# Reading a nanobody interface on hemerythrin

The starting design is a 118-residue nanobody, modelled mainly against helices of a hemerythrin from Comamonadaceae.

Target sequence: MAHQSLQIIRDEHKTLAAMLRALGRMIDRGPGDEPERYFDVMRATLFYIDEFPERQHHPKESLLLFPQLLRVAPQCQEVLQRLEKDHAGSERAVRELQHLLLGWELVGDSRRQTFEDAARHYLDLYLRHMQLEDAEVLPLAEQVLSDADWRALDAAFATNCDPLSGKYPRDPVYDRLFTRIARDAASH

Starting nanobody: QVQLVEYGGGSVQAGGYLRLSCVASGSTVSNLYMGWYRQAPGKERELVASILLDGSTYYADSVKGRFTISRDNAKNTVYLQMNSLKPEDTAVYYCAALDSDPGVKFYWGQGTQVTVSS

Here is the predicted structure of the unmutated complex.
């Protein structure tokens, strides 16, 4: 692989997929004997998803990668529009999950099933979204984008500070969050 | 450091038109990948149009053929011309930018309301 941004995107997808699957296992196990820790980790995970993939990763795809690709491979328009709708829906869904989690914590277990159903649905859709992007969009981009396109993408993605991947300059704001998520996702 | 301010929102009847402008400061629009998003009450924010540094454009299916994004380097401004407006176009419209320079950051404007009455 000759393109830094392509490797960054794939690494971020791999990390997010691992985290989403770990979240699914936590949901299956439930809070156990440590409900406060369970809610803390869930809040931290949803905050990370809202702050990094939704606010940092997706705009670079939507404003740069997808338009670049559409310019030289217009046949991909339907796939790219599907993925952009997924980005918009994902942002709303993660914020709805934050609301539902708060409802379970504050109101009680009568709200648990609603949160868990929504969370499982979100995890499945997001994993399928990344699979579609990895299978159809990234290989096409590698095939058809110009050197100038790749220089722009590489510059844009070189500033990503994903605390979970650990490959780029870390954002100190997320350092405590990264440590907590990585420890609990690996343990559980 | 980049600031984006939207102008041109307002109320119009269906079939009408509006032109939104997004004035940039702190960088030149010739160095920005720019786009327009919108968010209707109770709905997801969606990308409406974007423009690359070379002038290539993208449009959402819902607005294609009706909306046009353009850049005016002399005024440091990006426009969204909205024709044949429908009530479904009612939303807050946000200008967004991604700076092409090293240290790339994503910026939002504060938004402008567009209301299309039937």
């Amino acid at each position: 692989m000759a393109h830094q941004s392509l490797q960054i995107i794939r690494d971020e997808h791999k990390t997010l997929a691992a985290m989403l699957r770990a979240l699914g296992r936590m949901i299956d196990r439930g809070p156990g004997d440590e409900p406060e820790r369970y809610f803390d980790v869930m809040r931290a995970t949803l905050f990370y998803i809202d702050e990094f993939p939704e606010r940092q990763h997706h705009p670079k795809e939507s404003l740069l990668l997808f338009p670049q690709l559409l310019r030289v491979a217009p046949q991909c328009q339907e796939v790219l529009q599907r993925l952009e709708k997924d980005h918009a829906g994902s942002e709303r869904a993660v914020r709805e999950l934050q609301h539902l989690l708060l409802g379970w914590e504050l109101v009680g277990d009568s709200r648990r099933q609603t949160f868990e159903d929504a969370a499982r649905h979100y995890l499945d859709l997001y994993l399928r979204h990344m699979q579609l992007e990895d299978a159809e969009v990234l290989p096409l981009a590698e095939q058809v984008l110009s050197d100038a396109d790749w220089r722009a993408l590489d510059a844009a993605f070189a500033t990503n500070c994903d605390p979970l991947s650990g490959k780029y300059p870390r954002d100190p704001v997320y350092d405590r969050l990264f440590t907590r998520i990585a420890r609990d996702a690996a343990s559980h | 450091q980049v600031q984006l301010v939207e102008y041109g929102g307002g109320s119009v009847q269906a079939g009408g038109y509006l032109r939104l402008s997004c004035v940039a400061s702190g960088s030149t629009v010739s160095n920005l990948y720019m786009g327009w998003y919108r968010q209707a009450p109770g709905k997801e924010r969606e990308l409406v149009a974007s423009i690359l540094l070379d002038g290539s454009t993208y449009y959402a299916d819902s607005v294609k053929g009706r909306f046009t994004i353009s850049r005016d380097n002399a005024k440091n401004t990006v426009y969204l011309q909205m024709n044949s407006l429908k009530p479904e176009d009612t939303a807050v419209y946000y200008c967004a930018a991604l700076d092409s320079d090293p240290g790339v950051k994503f910026y939002w404007g504060q938004g402008t309301q567009v209301t299309v009455s039937s």

Numbering is sequential along each chain, without an antibody scheme. All structures and binding outcomes here are computed by a model, not measured.

The binder's Tyr33, Leu52 and Leu98, one from each CDR loop, gather around target Leu64. Binder Tyr58 rests on target Pro67 and Leu70, and binder Phe106 on target Pro59 and Leu63. Salt bridges join binder Asp54 to target Arg71 and binder Arg45 to target Glu91.

Each round makes replacements in the baseline, the best design so far.

## Round 1: binder positions 59 and 98

Tighter or looser predicted binding after p.Tyr59Ala + p.Leu98Arg?

Result: Much looser, and the baseline stays. Binder Tyr59 only grazes target Gln81, while binder Leu98 lies against target Lys60 and Leu64. Arginine would bring positive charge beside a lysine and a hydrophobic side chain. That may be the problem, but the variant has no reliable pose and neither replacement is isolated.

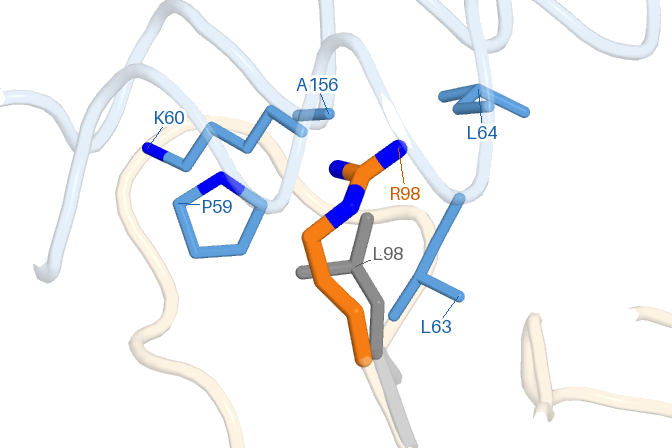
The p.Leu98Arg replacement, laid onto the baseline pose near target Lys60 and Leu64, with the old side chain gray, the new one orange and target residues blue. Here and below, any dashes link polar atoms that lie close in one sampled model; the description keeps to bonds found in a majority of the models.

## Round 2: binder positions 58 and 103

Will p.Tyr58Leu + p.Gly103Ser let the binder engage the target more strongly in the model?

Result: No, far less strongly, so both are dropped. Binder Tyr58 lays a ring against target Pro67 and Leu70, and binder Gly103 brushes target Thr159. Leucine is hydrophobic but lacks that flat face. With no dependable pose, either change could be responsible.

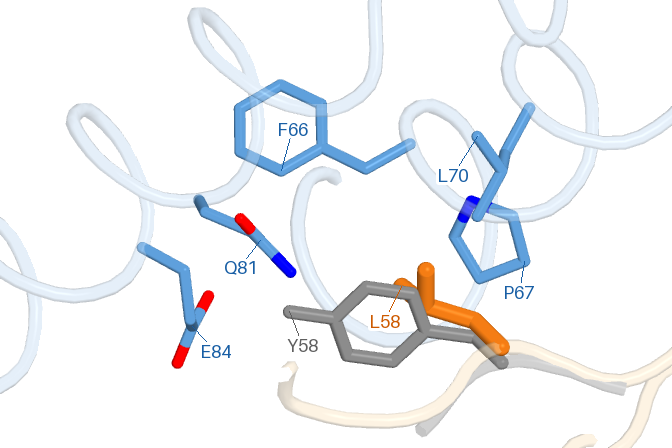
The p.Tyr58Leu replacement near target Pro67 and Leu70.

## Round 3: binder position 33

Might the p.Tyr33Asn variant be expected to bind more poorly?

Result: Yes, much poorer binding is expected, and tyrosine stays. This CDR1 ring covers target Leu64. Small, polar asparagine probably cannot supply the same hydrophobic surface, and the model no longer places the binder confidently.

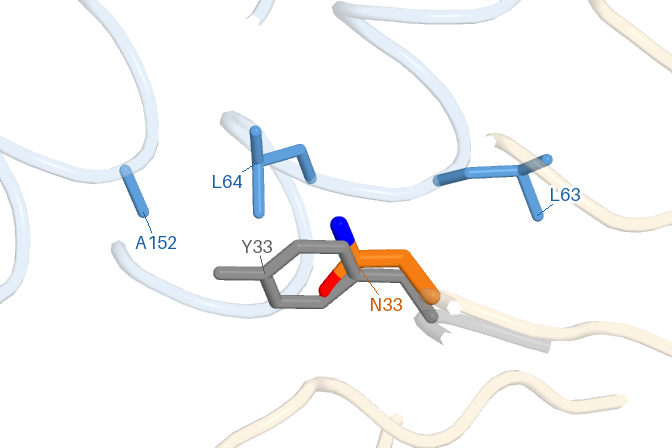
The p.Tyr33Asn replacement near target Leu63 and Leu64.

## Round 4: binder positions 52 and 103

Can you tell whether p.Leu52Thr + p.Gly103Ser damages the predicted interface?

Result: Yes, binding likely suffers badly, and the baseline stands. Binder Leu52 nestles among target Leu64, Pro67 and Gln68. Shorter, more polar threonine may underfill that space, though the serine could contribute and the variant's placement is uncertain.

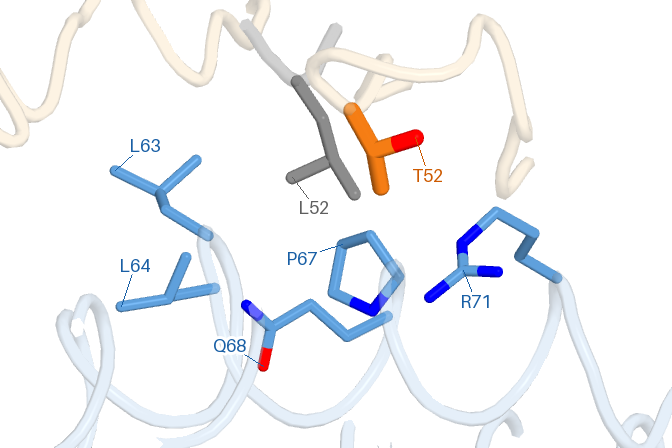
The p.Leu52Thr replacement among target Leu64, Pro67 and Gln68.

## Round 5: binder positions 35 and 56

With p.Gly35Glu + p.Ser56Asp, does the modelled binder become less sticky?

Result: Yes, far less sticky, so neither is kept. Binder Gly35 sits at the edge of target Leu63, and binder Ser56 leans on target Arg71. Aspartate might pair with that arginine, but glutamate adds bulk and charge beside a leucine, possibly outweighing any benefit. No trustworthy pose settles the matter.

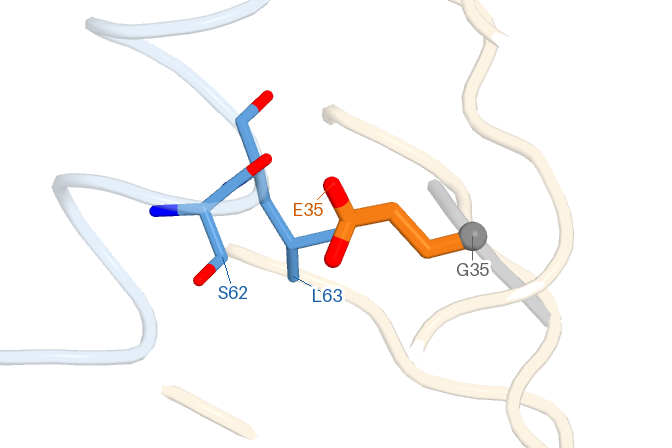
The p.Gly35Glu replacement, laid onto the baseline pose beside target Ser62 and Leu63.

## Round 6: binder positions 50 and 59

Is p.Ser50Phe + p.Tyr59Glu predicted to bind more tightly or more loosely than the baseline?

Result: Much more loosely, and the pair is discarded. Binder Ser50 lightly touches target Ser62, Leu63 and Pro67, where a ring may not fit. Glutamate at 59 also adds charge near target Gln81. The pose is too uncertain to separate these effects.

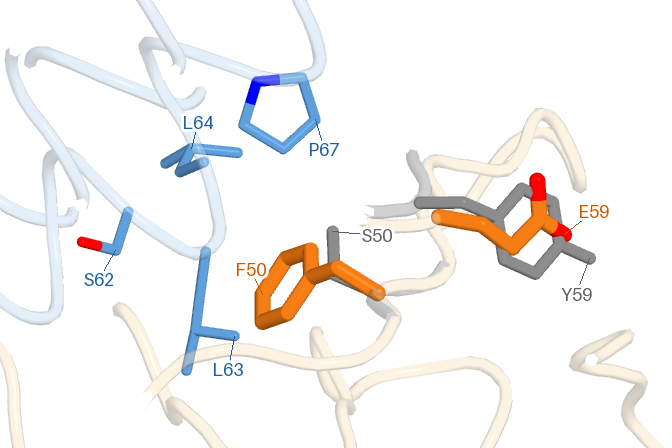
The p.Ser50Phe + p.Tyr59Glu variant, laid onto the baseline pose with target Ser62, Leu63 and Pro67.

## Round 7: binder position 103

Tighter or looser predicted binding after p.Gly103Leu?

Result: Looser, so glycine remains. Its faint contact with target Thr159 does little to explain the loss, and the variant has no convincing pose. CDR3 may rely on glycine's backbone freedom here.

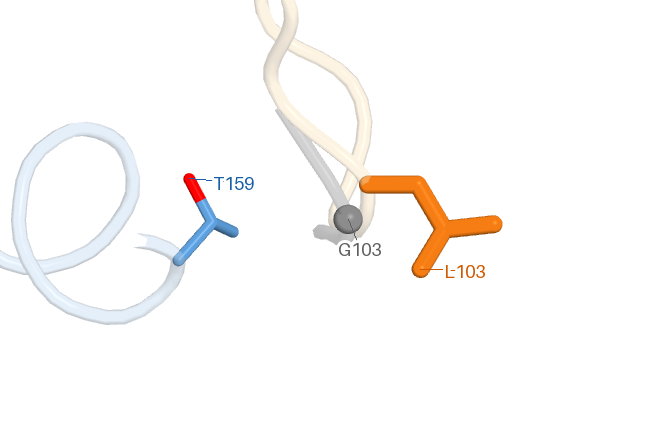
The p.Gly103Leu replacement near target Thr159.

## Round 8: binder positions 33 and 52

Will p.Tyr33Val + p.Leu52Ile strengthen predicted binding?

Result: No, it weakens greatly, and the baseline holds. Both original side chains meet target Leu64. Valine is smaller than tyrosine, and isoleucine branches closer to the backbone than leucine. Although the new pose is unresolved, this suggests that shape matters as well as hydrophobicity.

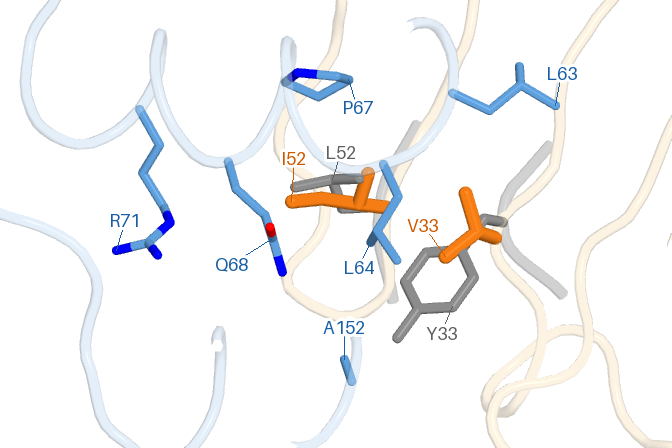
The p.Tyr33Val + p.Leu52Ile replacements near target Leu64, Pro67 and Gln68.

## Round 9: binder positions 52 and 58

Might p.Leu52Met + p.Tyr58Gly be expected to bind more poorly?

Result: Yes, much more poorly, so neither carries forward. Both original CDR2 residues touch target Pro67. Methionine stays hydrophobic, whereas glycine removes a whole ring, making it the likelier but unproven cause. The model finds no secure placement.

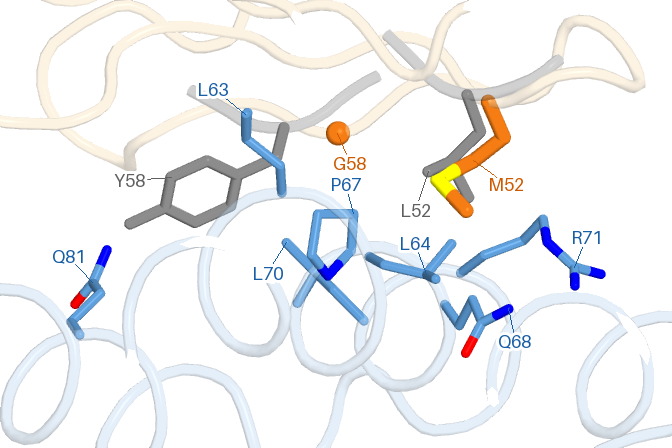
The p.Leu52Met + p.Tyr58Gly replacements near target Pro67 and Leu70.

## Round 10: binder position 50

Can you tell whether p.Ser50Tyr damages the modelled interface?

Result: Yes, binding likely suffers severely, and serine stays. Its light contacts with target Ser62, Leu63 and Pro67 give way to an unreliable pose. Together with round 6, this suggests there is too little room for a ring.

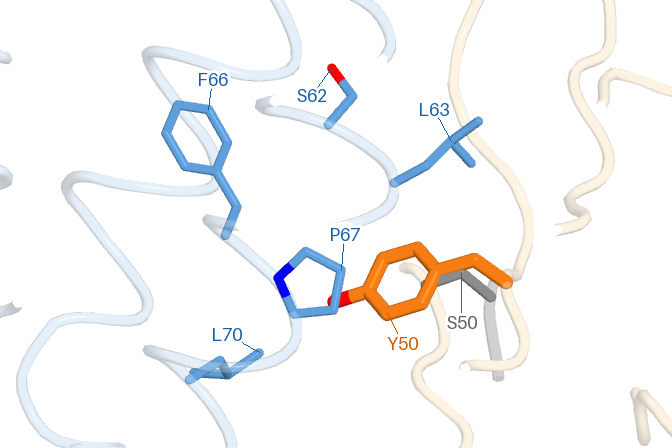
The p.Ser50Tyr replacement near target Ser62, Leu63 and Pro67.

## Round 11: binder position 58

With p.Tyr58Phe, does the modelled binder become less sticky?

Result: No, it becomes far stickier and is the new baseline. The ring still rests on target Pro67 and Leu70, while binder Asp61 loses a hydrogen bond to target Gln81. These contacts do not explain so large a gain. Possibly the tyrosine hydroxyl is costly to bury in this nonpolar spot.

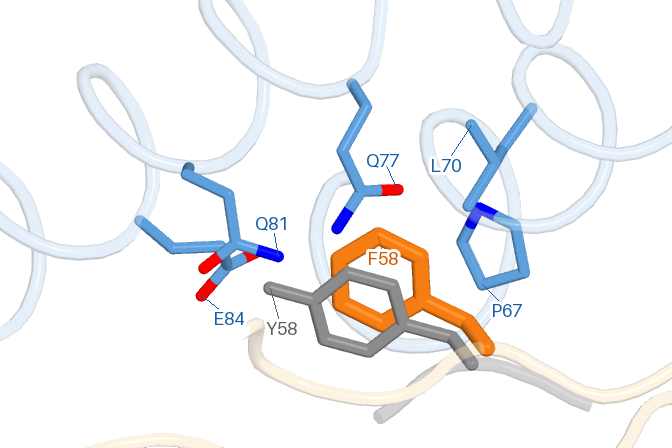
The p.Tyr58Phe replacement near target Pro67, Leu70 and Gln81.

## Round 12: binder positions 54 and 59

Is p.Asp54Met + p.Tyr59Pro predicted to bind more tightly or more loosely than the baseline?

Result: Far more loosely, so both are set aside. Methionine cannot keep binder Asp54's salt bridge to target Arg71. Binder Tyr59's backbone now hydrogen-bonds to target Gln77 and Gln81, and rigid proline, lacking an amide hydrogen, could disrupt this. Either might account for the model's inability to settle on a pose.

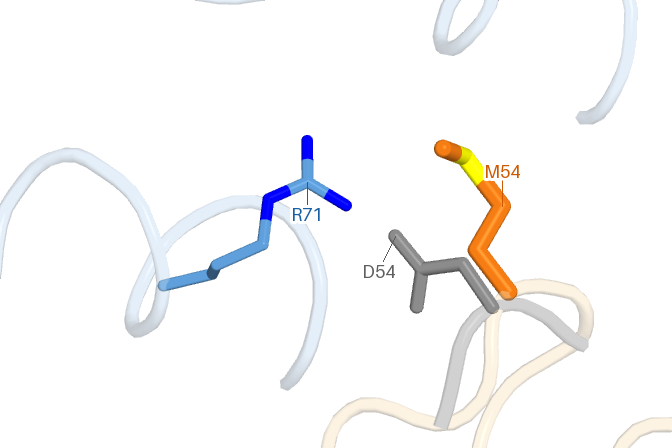
The p.Asp54Met replacement, laid onto the baseline pose beside target Arg71.

## Round 13: binder positions 104 and 106

Tighter or looser predicted binding after p.Val104Thr + p.Phe106Tyr?

Result: Tighter, and both join the baseline. Binder residue 104 skims target Thr159 before and after. The ring at 106 keeps target Pro59, trades Leu63 for Lys60 and gains a hydrogen bond to the Gln56 backbone. A hydroxyl with a partner plausibly helps, though the replacements are not tested separately.

Elsewhere, binder Ser50 and Glu44 gain hydrogen bonds to the backbones of target Ser62 and Arg92, respectively. Binder Arg45 loses its salt bridge to target Glu91.

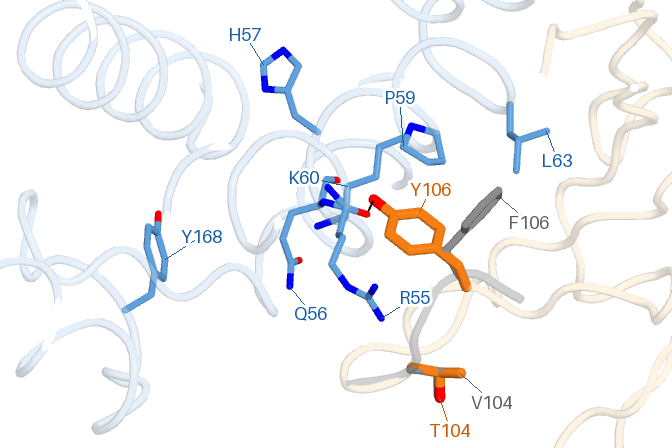
The p.Val104Thr + p.Phe106Tyr variant with target Gln56, Pro59, Lys60 and Leu63.

## Round 14: binder positions 52 and 58

Will p.Leu52Met + p.Phe58Leu let the binder engage more strongly in the model?

Result: No, far less strongly, and the baseline is unchanged. Binder Phe58 now nestles against target Phe66, Pro67, Leu80 and Gln81, a surface leucine may cover poorly. Methionine could also disturb packing at target Leu64, and no firm pose distinguishes the two.

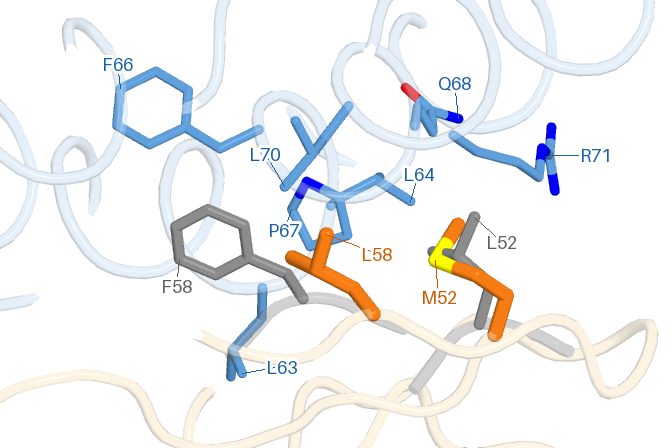
The p.Leu52Met + p.Phe58Leu replacements near target Leu64, Phe66 and Pro67.

## Round 15: binder positions 100 and 102

Might p.Ser100Thr + p.Pro102Gly be expected to bind more poorly?

Result: No, it should bind better, and both are kept. Binder Ser100 has no lasting target contact, whereas threonine, with its extra methyl, meets target Ala156. Glycine gives up proline's light touch on target Ala155 but may let CDR3 settle. Either could supply the gain. Meanwhile, binder Glu44 gains a hydrogen bond to target Glu91's backbone, and binder Asp61 loses a backbone hydrogen bond to target Gln81.

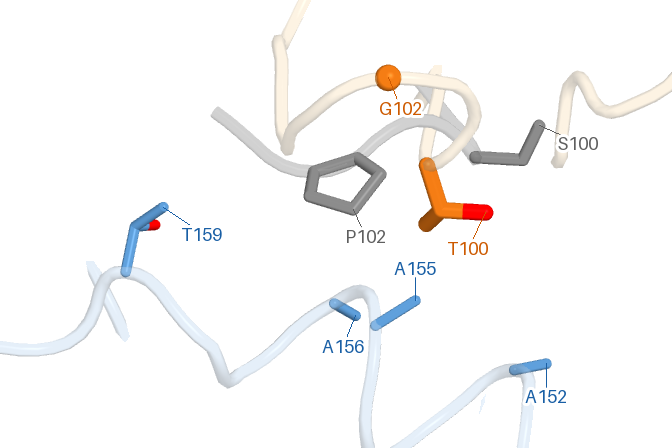
The p.Ser100Thr + p.Pro102Gly replacements near target Ala155 and Ala156.

## The final design

The best design carries p.Tyr58Phe + p.Ser100Thr + p.Pro102Gly + p.Val104Thr + p.Phe106Tyr. It has a confidently modelled interface and is predicted to bind far better than the start.

Final nanobody: QVQLVEYGGGSVQAGGYLRLSCVASGSTVSNLYMGWYRQAPGKERELVASILLDGSTFYADSVKGRFTISRDNAKNTVYLQMNSLKPEDTAVYYCAALDTDGGTKYYWGQGTQVTVSS

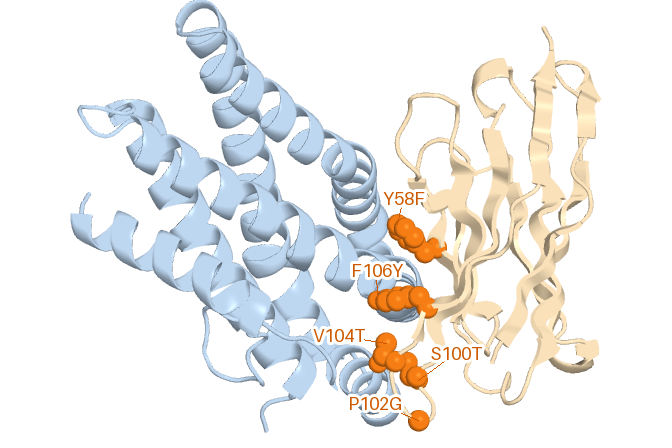
The whole final complex, with the target pale blue, the binder pale orange and side chains that differ from the start as orange spheres.

## What this target wants

The predictions favor close hydrophobic packing around target Leu64 and Pro67, supplied by binder Tyr33, Leu52, Leu98 and Phe58. Phenylalanine at 58 is the clearest gain, and every variant without a ring there fares badly, though each includes a second replacement.

Around that core, the favored design uses binder Asp54 to pair with target Arg71. Binder Ser50, Tyr106 and Thr104 hydrogen-bond to the target backbone at Ser62, Gln56 and Ala155–Ala156, respectively. Binder Thr100, introduced alongside Gly102, adds packing on Ala156.

The predictions argue against shrinking binder Tyr33, placing a ring at 50 or putting leucine at 103. Paired replacements also suggest caution with charge at 35 or 98 and with any change at 52 or 59. Even a position that scarcely contacts the target may have little tolerance for a larger side chain.